The target was an MmcQ/YjbR family DNA-binding protein from the Sinorhizobium/Ensifer group.

Its sequence: MLTEELEKLALSLPGTQENAHFGTRDFRVGKRIFMSLPEAGRVVFKFTRDQQRMLLEMEPGVCAAVPGGWGDRGWTSLYFVGADEELIRQSMETAWRNVAPKNLVRKNGRH

The starting antibody Fv, numbered sequentially along each chain: VH: QVQLVQSGAEVKKPGASVKVSCKAFGYTFTKHIIHWVRQAPGQGLEWVGWISPKDGETNYAQKFQGRVTMTRDTSISTAYMELSRLRSDDTAVYYCARQNRTRTDLDIWGQGTMVTVSS VL: DIQMTQSPSSVSASVGDRVTIACRASESSDTIVNWYQQRPGKAPQLLIYAASILQSGVPSRFSGSGSGTDFTLTINSLQPEDFATYYCQQRRNVTLTFGGGTKLEIK

Modelled complex:
């Protein structure tokens, strides 16, 4: 998946806007960050700890916990260049659902 | 039966260019990034760059920027690496390698192409 | 750019020995590390991915471990066919970096 495709997919999720924090690009719904682009080829998603554990078990060859306390809170890096596009799309939607307002989640509950 | 088959050895003079081919068999060529890795005689592995066969996007190691061009022809499932302005220290075996579709490792390697640059 | 420091550069061991090879990333990170075996005159082959997972067809005497900056490859009960050079490799952003290699010589 190209970075541009990743960005377009993120902005297609209801209520999503691009922003930045300390020079790092991020994507928010409302004022809450669900993903960031800290460097080329790597995306970071906001998962619950259970979601992170499951993904690390299933896909250890493409993802890893962010170092330190952020990783302990569920923030997870994925290397998306050459990765399965369905995995990236599902991971992004999961992260978005974790932070999005309930009314937006209900509207997006269909494919 | 998944494999990468590379073109034969090349002998070149300094200042020339070389184009190495890498033909994919047994898998969907457009679903996997192809990396190029070289190994000078008696030396370790050195990453040259990668190409995405789906769209032709490339990334090159800084050392090779401006001298390497990676292309592909999806109709024949073949990737190419061209290195220009050859020098004697470009003498190496050049490998193509496939990145796993869902991981970061290189799970299938070509047999290598020896490129010798001598006057 | 990002370096992988691999040690030792060579090791001599006997059949049946246990050998451990180390690889260190230059910074603590969420690095994913893979290991390759290269027999003399052959292309490298994937041995271990994601630090600890054996590629299909790799004998169980091979194992990998580590996280953060420090990674190891262990060969239990060394066999004659294990005579090879071993490389660690990491992916960071859009680039790949290989360790310098460890040449394993059988006594």
């Amino acid at each position: 998946m190209l970075t541009e495709e990743l960005e377009k997919l993120a902005l297609s999720l209801p209520g999503t806007q691009e922003n930045a924090h300390f020079g790092t690009r991020d994507f928010r719904v409302g004022k809450r960050i669900f993903m960031s682009l800290p460097e080329a080829g790597r995306v970071v998603f906001k998962f619950t700890r259970d979601q992170q554990r499951m993904l690390l078990e299933m896909e250890p060859g493409v993802c890893a916990a962010v170092p330190g306390g952020w990783g302990d809170r569920g923030w997870t890096s994925l290397y998306f260049v050459g990765a399965d596009e369905e995995l990236i799309r599902q991971s992004m939607e999961t992260a978005w659902r974790n932070v999005a307002p309930k009314n937006l989640v209900r509207k997006n509950g269909r494919h | 039966q998944v494999q990468l088959v590379q073109s034969g050895a090349e002998v070149k003079k300094p200042g020339a260019s070389v184009k190495v081919s890498c033909k994919a068999f047994g898998y969907t060529f457009t679903k996997h990034i192809i990396h190029w890795v070289r190994q000078a005689p008696g030396q370790g592995l050195e990453w040259v760059g990668w190409i995405s066969p789906k769209d032709g996007e490339t990334n090159y190691a800084q050392k090779f920027q401006g001298r390497v061009t990676m292309t592909r022809d999806t109709s024949i499932s073949t990737a190419y690496m061209e290195l220009s302005r050859l020098r004697s220290d470009d003498t190496a075996v050049y490998y193509c390698a496939r990145q796993n579709r869902t991981r970061t490792d290189l799970d299938i390697w070509g047999q290598g192409t020896m490129v010798t640059v001598s006057s | 750019d990002i370096q992988m420091t691999q040690s030792p550069s060579s090791v001599s061991a006997s059949v049946g020995d246990r050998v451990t090879i180390a690889c260190r990333a230059s910074e603590s990170s969420d690095t994913i590390v893979n290991w390759y075996q290269q027999r003399p005159g052959k292309a490298p082959q994937l041995l271990i991915y994601a630090a600890s997972i054996l590629q299909s067809g790799v004998p169980s005497r091979f194992s990998g471990s580590g996280s953060g900056t420090d990674f190891t490859l262990t060969i239990n009960s060394l066999q004659p066919e294990d005579f090879a050079t071993y490389y660690c490799q990491q992916r960071r952003n859009v680039t790949l970096t290989f360790g310098g290699g460890t040449k394993l010589e059988i006594k």

All the structures and binding effects here came from computation, and none was measured.

In round one, the predicted outcome of light-chain D30E was a loss of binding. The aspartate, in CDR-L1, had formed a salt bridge with target R42, hydrogen-bonded to S77 and, through its backbone, to Y79, and rested against A64 and P67. Glutamate kept the charge but added a methylene, so the site may have been sensitive to reach. That remained a guess, because the variant could not be placed reliably on the target. The starting design stayed the parent.

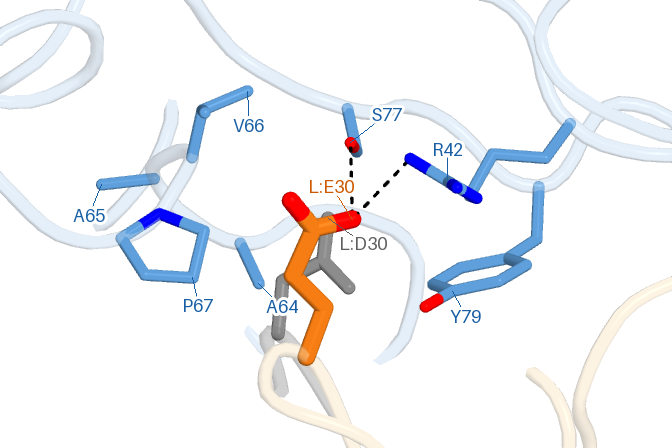
Light-chain D30E, with the old side chain gray, the new one orange, and target residues including R42, S77 and Y79 blue. In every panel, a dashed line is a polar contact in that particular model; the text counts only contacts that most of the models share.

In round two, heavy-chain N100Q with light-chain D30F/N93F was predicted to be a major setback. Heavy-chain N100 had only grazed target G82, whereas light-chain D30 had paired with target R42 and light-chain N93 had hydrogen-bonded to target E39. Phenylalanine could supply neither polar interaction, but with simultaneous substitutions and no trustworthy structure, the cause stayed open.

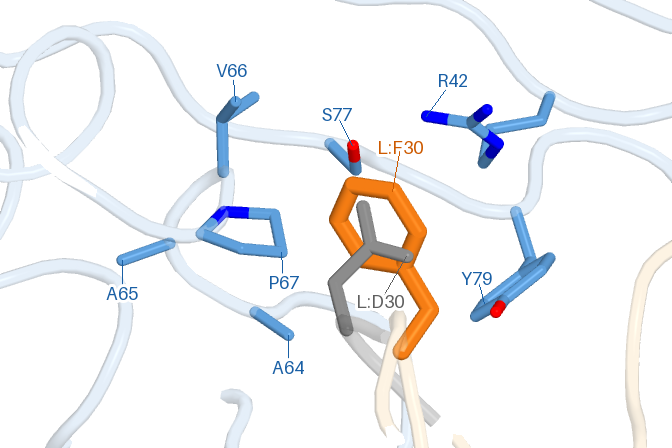
Light-chain D30F beside target R42, P67, S77 and Y79.

The short version for round three, light-chain N93G: much better predicted binding. In CDR-L3, the asparagine had leaned on target E39 and hydrogen-bonded to it. Glycine bonded to E39 through its backbone instead, and neighbouring light-chain V94 gained a backbone-to-backbone hydrogen bond with target A40. Glycine's small size and flexibility probably let the loop settle against the target's main chain. This variant became the parent.

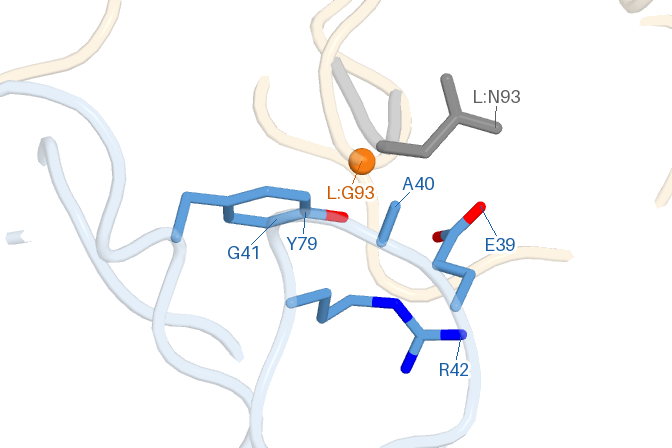
Light-chain N93G beside target E39, A40 and G41.

In round four, modelled binding with heavy-chain T102N improved greatly. The threonine, in CDR-H3, had merely brushed target E59, G61, V62 and D84. Asparagine nestled against target E59, D84 and L87, hydrogen-bonded to both the side chain and backbone of D84, and made a main-chain hydrogen bond with G82. Its amide, both donor and acceptor, seemed well suited to this polar loop. Although heavy-chain T104 lost its packing against target Y79, the substitution was carried forward.

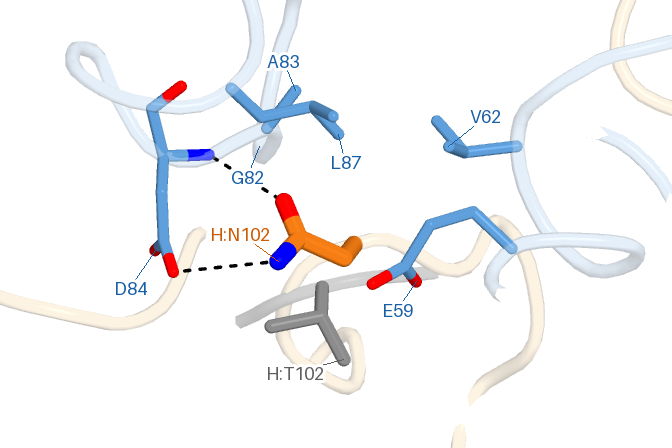
Heavy-chain T102N among target E59, G82, D84 and L87.

In round five, under heavy-chain N100G with light-chain S29T/R91L, predicted binding was preserved. Heavy-chain position 100 still only skimmed target G82. Light-chain T29 settled onto target P67, while light-chain position 91 traded target Y79 for V81. Heavy-chain R101 and light-chain I32 also added packing, against target D84 and A64 respectively. These shifts brought no net benefit, and the parent was kept.

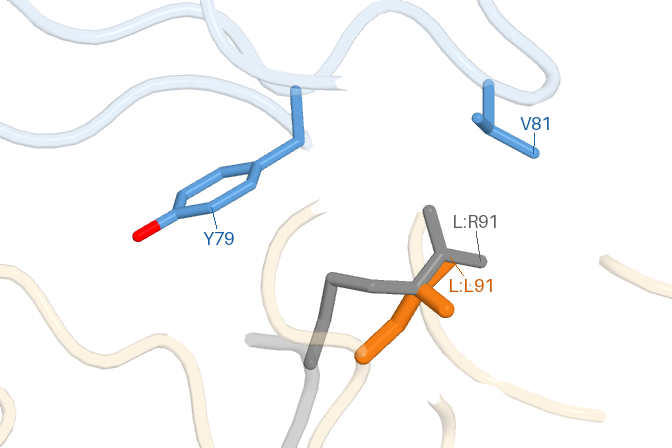
Light-chain R91L with target Y79 and V81.

Round six set light-chain T31G against the target: no real change in computed affinity. The threonine had hardly reached target Y79. Glycine made a backbone hydrogen bond to it, and light-chain D30 gained a hydrogen bond to Y79 and packing against target R42 and V66. The contacts did not explain the flat result, and the substitution was not retained.

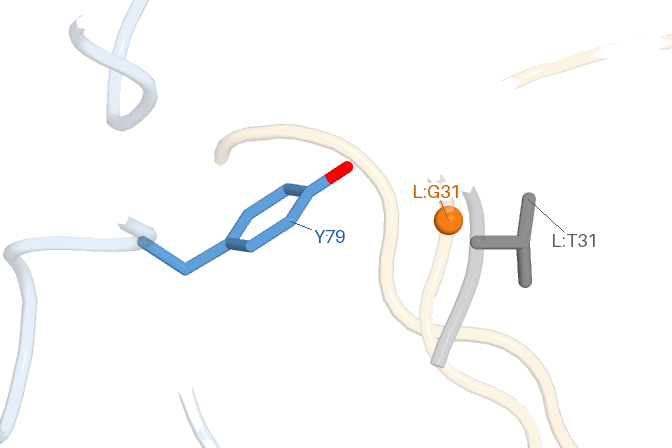
Light-chain T31G next to target Y79.

In round seven, the outcome of light-chain D30Y was a predicted loss of binding. Tyrosine lay against target R42, V66 and P67 and kept the backbone hydrogen bond to Y79, but the salt bridge to R42 and the hydrogen bond to S77 were gone. Aromatic packing apparently could not repay the loss of the carboxylate.

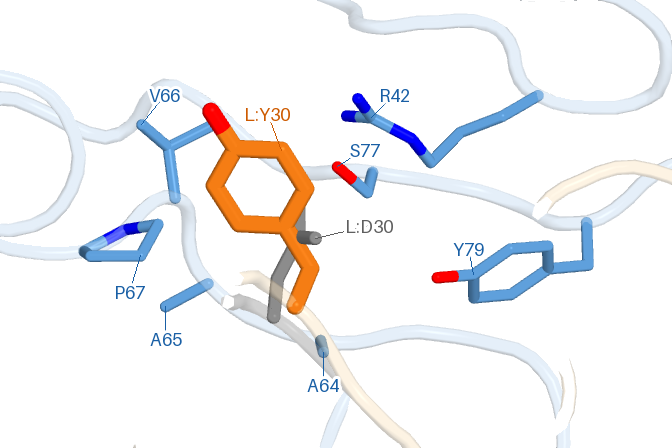
Light-chain D30Y near target R42, V66, P67 and S77.

Heavy-chain D55N, in round eight, was likely a wash. This CDR-H2 aspartate had rested on target L2, close to the like charge of target E5. Asparagine removed that repulsion but loosened the contact with L2. The effects may have cancelled, or both may have been small, and the parent stood.

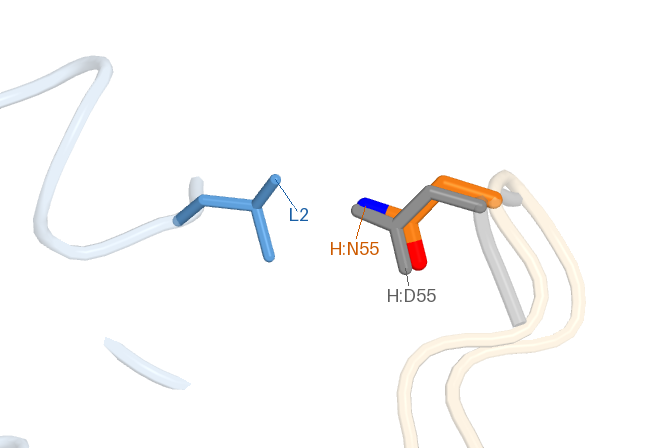
Heavy-chain D55N next to target L2.

For light-chain A50I in round nine, the short version was worse predicted binding. The CDR-L2 alanine had sat against target P60, and isoleucine reached G61 as well. Meanwhile, heavy-chain T104 lost a hydrogen bond to the G61 backbone, light-chain I32 lost its packing there, and heavy-chain N102 came away from target L87. The larger, branched side chain seemed to crowd out its neighbours.

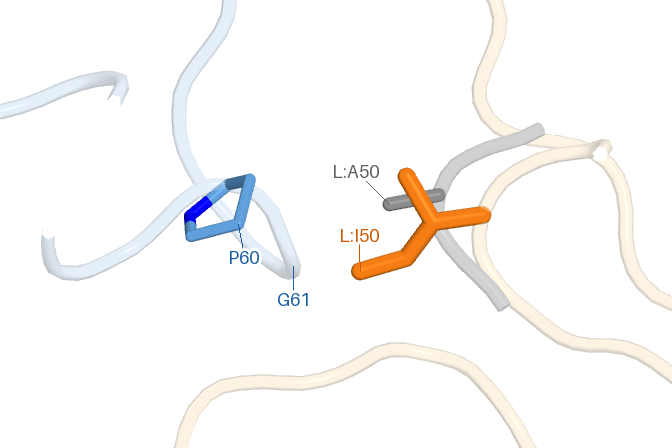
Light-chain A50I with target P60 and G61.

In round ten, computed binding with light-chain G93N worsened. The restored asparagine lay against target E39 but lacked the backbone hydrogen bond that glycine had made to it. This agreed with round three, now with heavy-chain N102 present, and the glycine stayed.

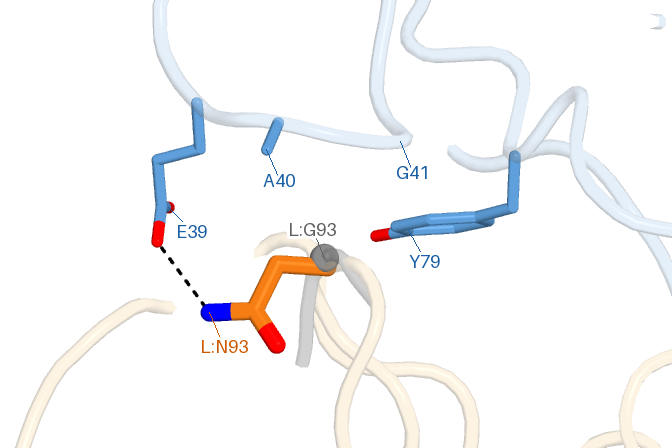
Light-chain G93N beside target E39, A40 and G41.

In round eleven, under light-chain D30W/T31P/G93M, predicted binding was severely impaired. Tryptophan spread across target R42, C63, A64, S77 and Y79, proline met A64, and methionine covered E39 and A40. Gone were the salt bridge and hydrogen bonds of light-chain D30 and the backbone bond of light-chain G93. Heavy-chain T104 also lost a hydrogen bond to target G61, and light-chain I32 left target Y79. Hydrophobic bulk looked a poor replacement for polar pairing, though no single substitution could be blamed.

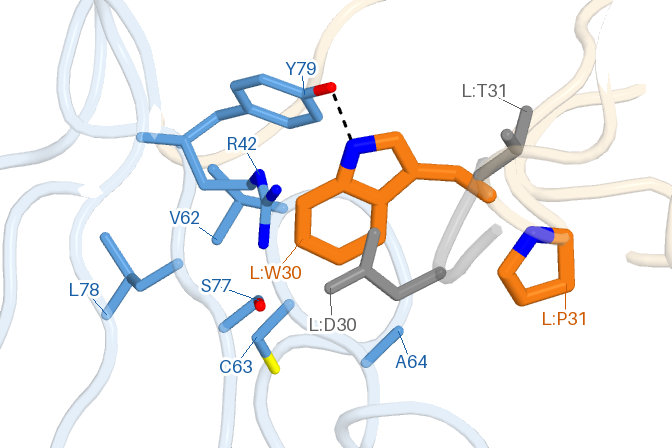
Light-chain D30W/T31P among target R42, C63, A64, S77 and Y79.

Round twelve's variant, light-chain S29M, showed essentially no change in predicted affinity. Serine had just grazed target P67, and methionine made fuller contact, as threonine had in round five. Extra packing at this spot appeared to be worth little, and the serine remained.

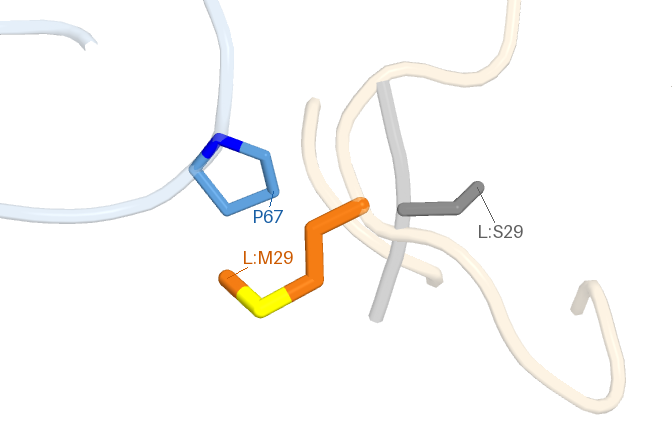
Light-chain S29M next to target P67.

In round thirteen, the outcome of heavy-chain T104D with light-chain D30G/I32L was a large loss of modelled binding. Heavy-chain position 104 gave up its hydrogen bonds to target G61, and light-chain position 30 lost its hold on target R42, S77 and Y79. Light-chain I32 had fitted against target G61, V62, C63 and Y79, whereas leucine scarcely reached P60. The antibody shifted on the target, also losing packing at L87 and P60. Disturbing several anchors together probably unseated it, though their shares could not be separated.

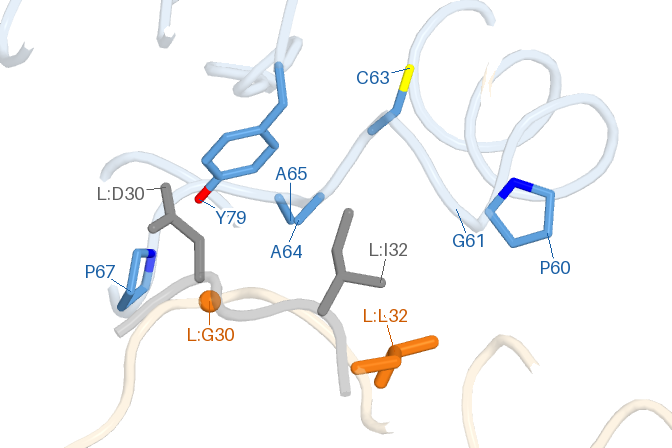
Light-chain D30G/I32L near target P60, G61, C63, A64 and Y79.

In round fourteen, heavy-chain N100T with light-chain T31G/R91Y was predicted to be an improvement. Heavy-chain position 100 still only brushed target G82. Light-chain G31 again made its backbone hydrogen bond to target Y79, while light-chain D30 gained a bond to Y79 and packing against target R42, at the price of nearing the negative E39. Light-chain Y91 lay against target Y79, as the arginine had. Heavy-chain Q99 lost its hydrogen bond to the target V81 backbone, and heavy-chain N102 drew away from target E59.

An aromatic partner for target Y79 may have helped. But light-chain T31G had been neutral alone and the other substitutions were never isolated, so the credit went to the combination, which became the parent.

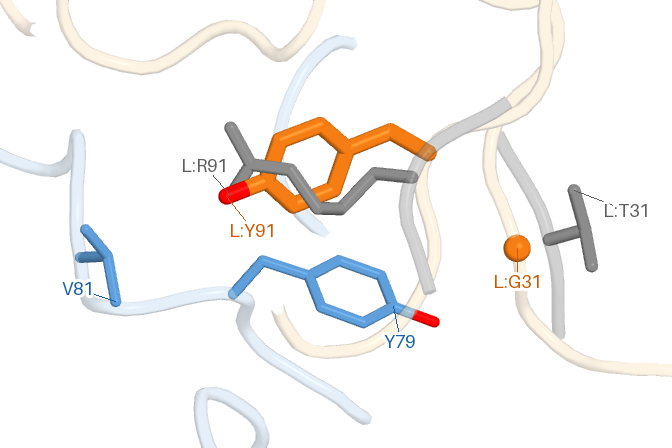
Light-chain T31G/R91Y with target Y79 and V81.

The short version for round fifteen, heavy-chain R101L with light-chain G31A/G93K: weaker expected binding. Leucine still touched target D84 but could not form the arginine's salt bridge, and alanine lost the backbone bond to target Y79. Lysine did engage target E39, and the heavy-chain contacts lost in the previous round returned. However, heavy-chain N102 shed hydrogen bonds to target G82 and D84, and heavy-chain T104 shed one to target G61. The polar losses plausibly outweighed the gains, and the parent was unchanged.

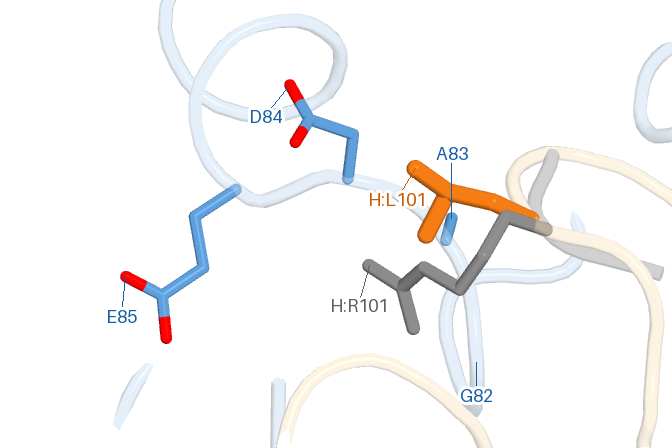
Heavy-chain R101L beside target G82, A83, D84 and E85.

Round sixteen set heavy-chain Q99S with light-chain Y91F/R92N against the target: a steep fall in computed affinity. Light-chain R92 had formed a salt bridge with target E39 and lain against E39 and Y79, while asparagine only skimmed A40 and Y79. Phenylalanine held target Y79 more loosely than tyrosine had, serine made no lasting contact, and heavy-chain T104 again lost a hydrogen bond to target G61. The missing salt bridge was a reasonable suspect, though it was never tested alone.

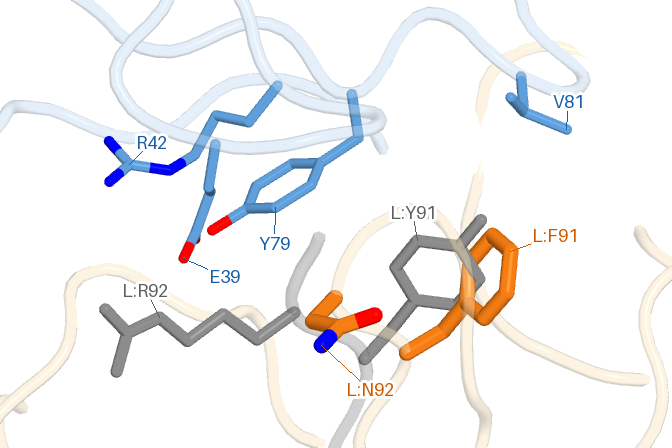
Light-chain Y91F/R92N among target E39, R42, Y79 and V81.

The best design overall was therefore the one from round fourteen, carrying heavy-chain N100T/T102N and light-chain T31G/R91Y/N93G. It was predicted to bind far better than the start, with a confidently modelled interface.

Its sequence: VH: QVQLVQSGAEVKKPGASVKVSCKAFGYTFTKHIIHWVRQAPGQGLEWVGWISPKDGETNYAQKFQGRVTMTRDTSISTAYMELSRLRSDDTAVYYCARQTRNRTDLDIWGQGTMVTVSS VL: DIQMTQSPSSVSASVGDRVTIACRASESSDGIVNWYQQRPGKAPQLLIYAASILQSGVPSRFSGSGSGTDFTLTINSLQPEDFATYYCQQYRGVTLTFGGGTKLEIK

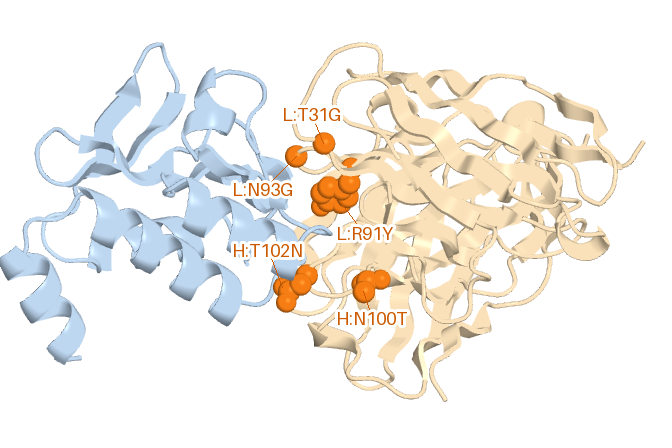
The whole final complex, with the target pale blue, the binder pale orange, and side chains that differ from the start as orange spheres.

So what did this target want from a binder? On the light-chain side, the predictions favored a short carboxylate at position 30, facing target R42, S77 and Y79, a small residue at 50 against target P60, and glycine at 93 beside target E39 and A40. The best design also surrounded target Y79 with light-chain G31, I32, Y91 and R92, the last paired with target E39, although support for those choices came only from combined substitutions.

On the heavy-chain side, the clearest preference was asparagine at 102, hydrogen-bonding to target G82 and D84. Grouped substitutions also pointed to keeping heavy-chain R101 for its salt bridge to target D84, and heavy-chain T104 for its bonds to the target G61 backbone. Heavy-chain I33 and W50 against target V81, and heavy-chain K54 opposite target E85, were part of the interface but never varied.

The predictions argued against lengthening light-chain D30 or making it aromatic, against bulk at light-chain 50, and against trading salt bridges and hydrogen bonds for hydrophobic surface. Light-chain 29 and heavy-chain 55 tolerated the changes tried but gave nothing back. Above all, the predictions favored well-placed polar groups, with neighbours small enough to let the backbones meet.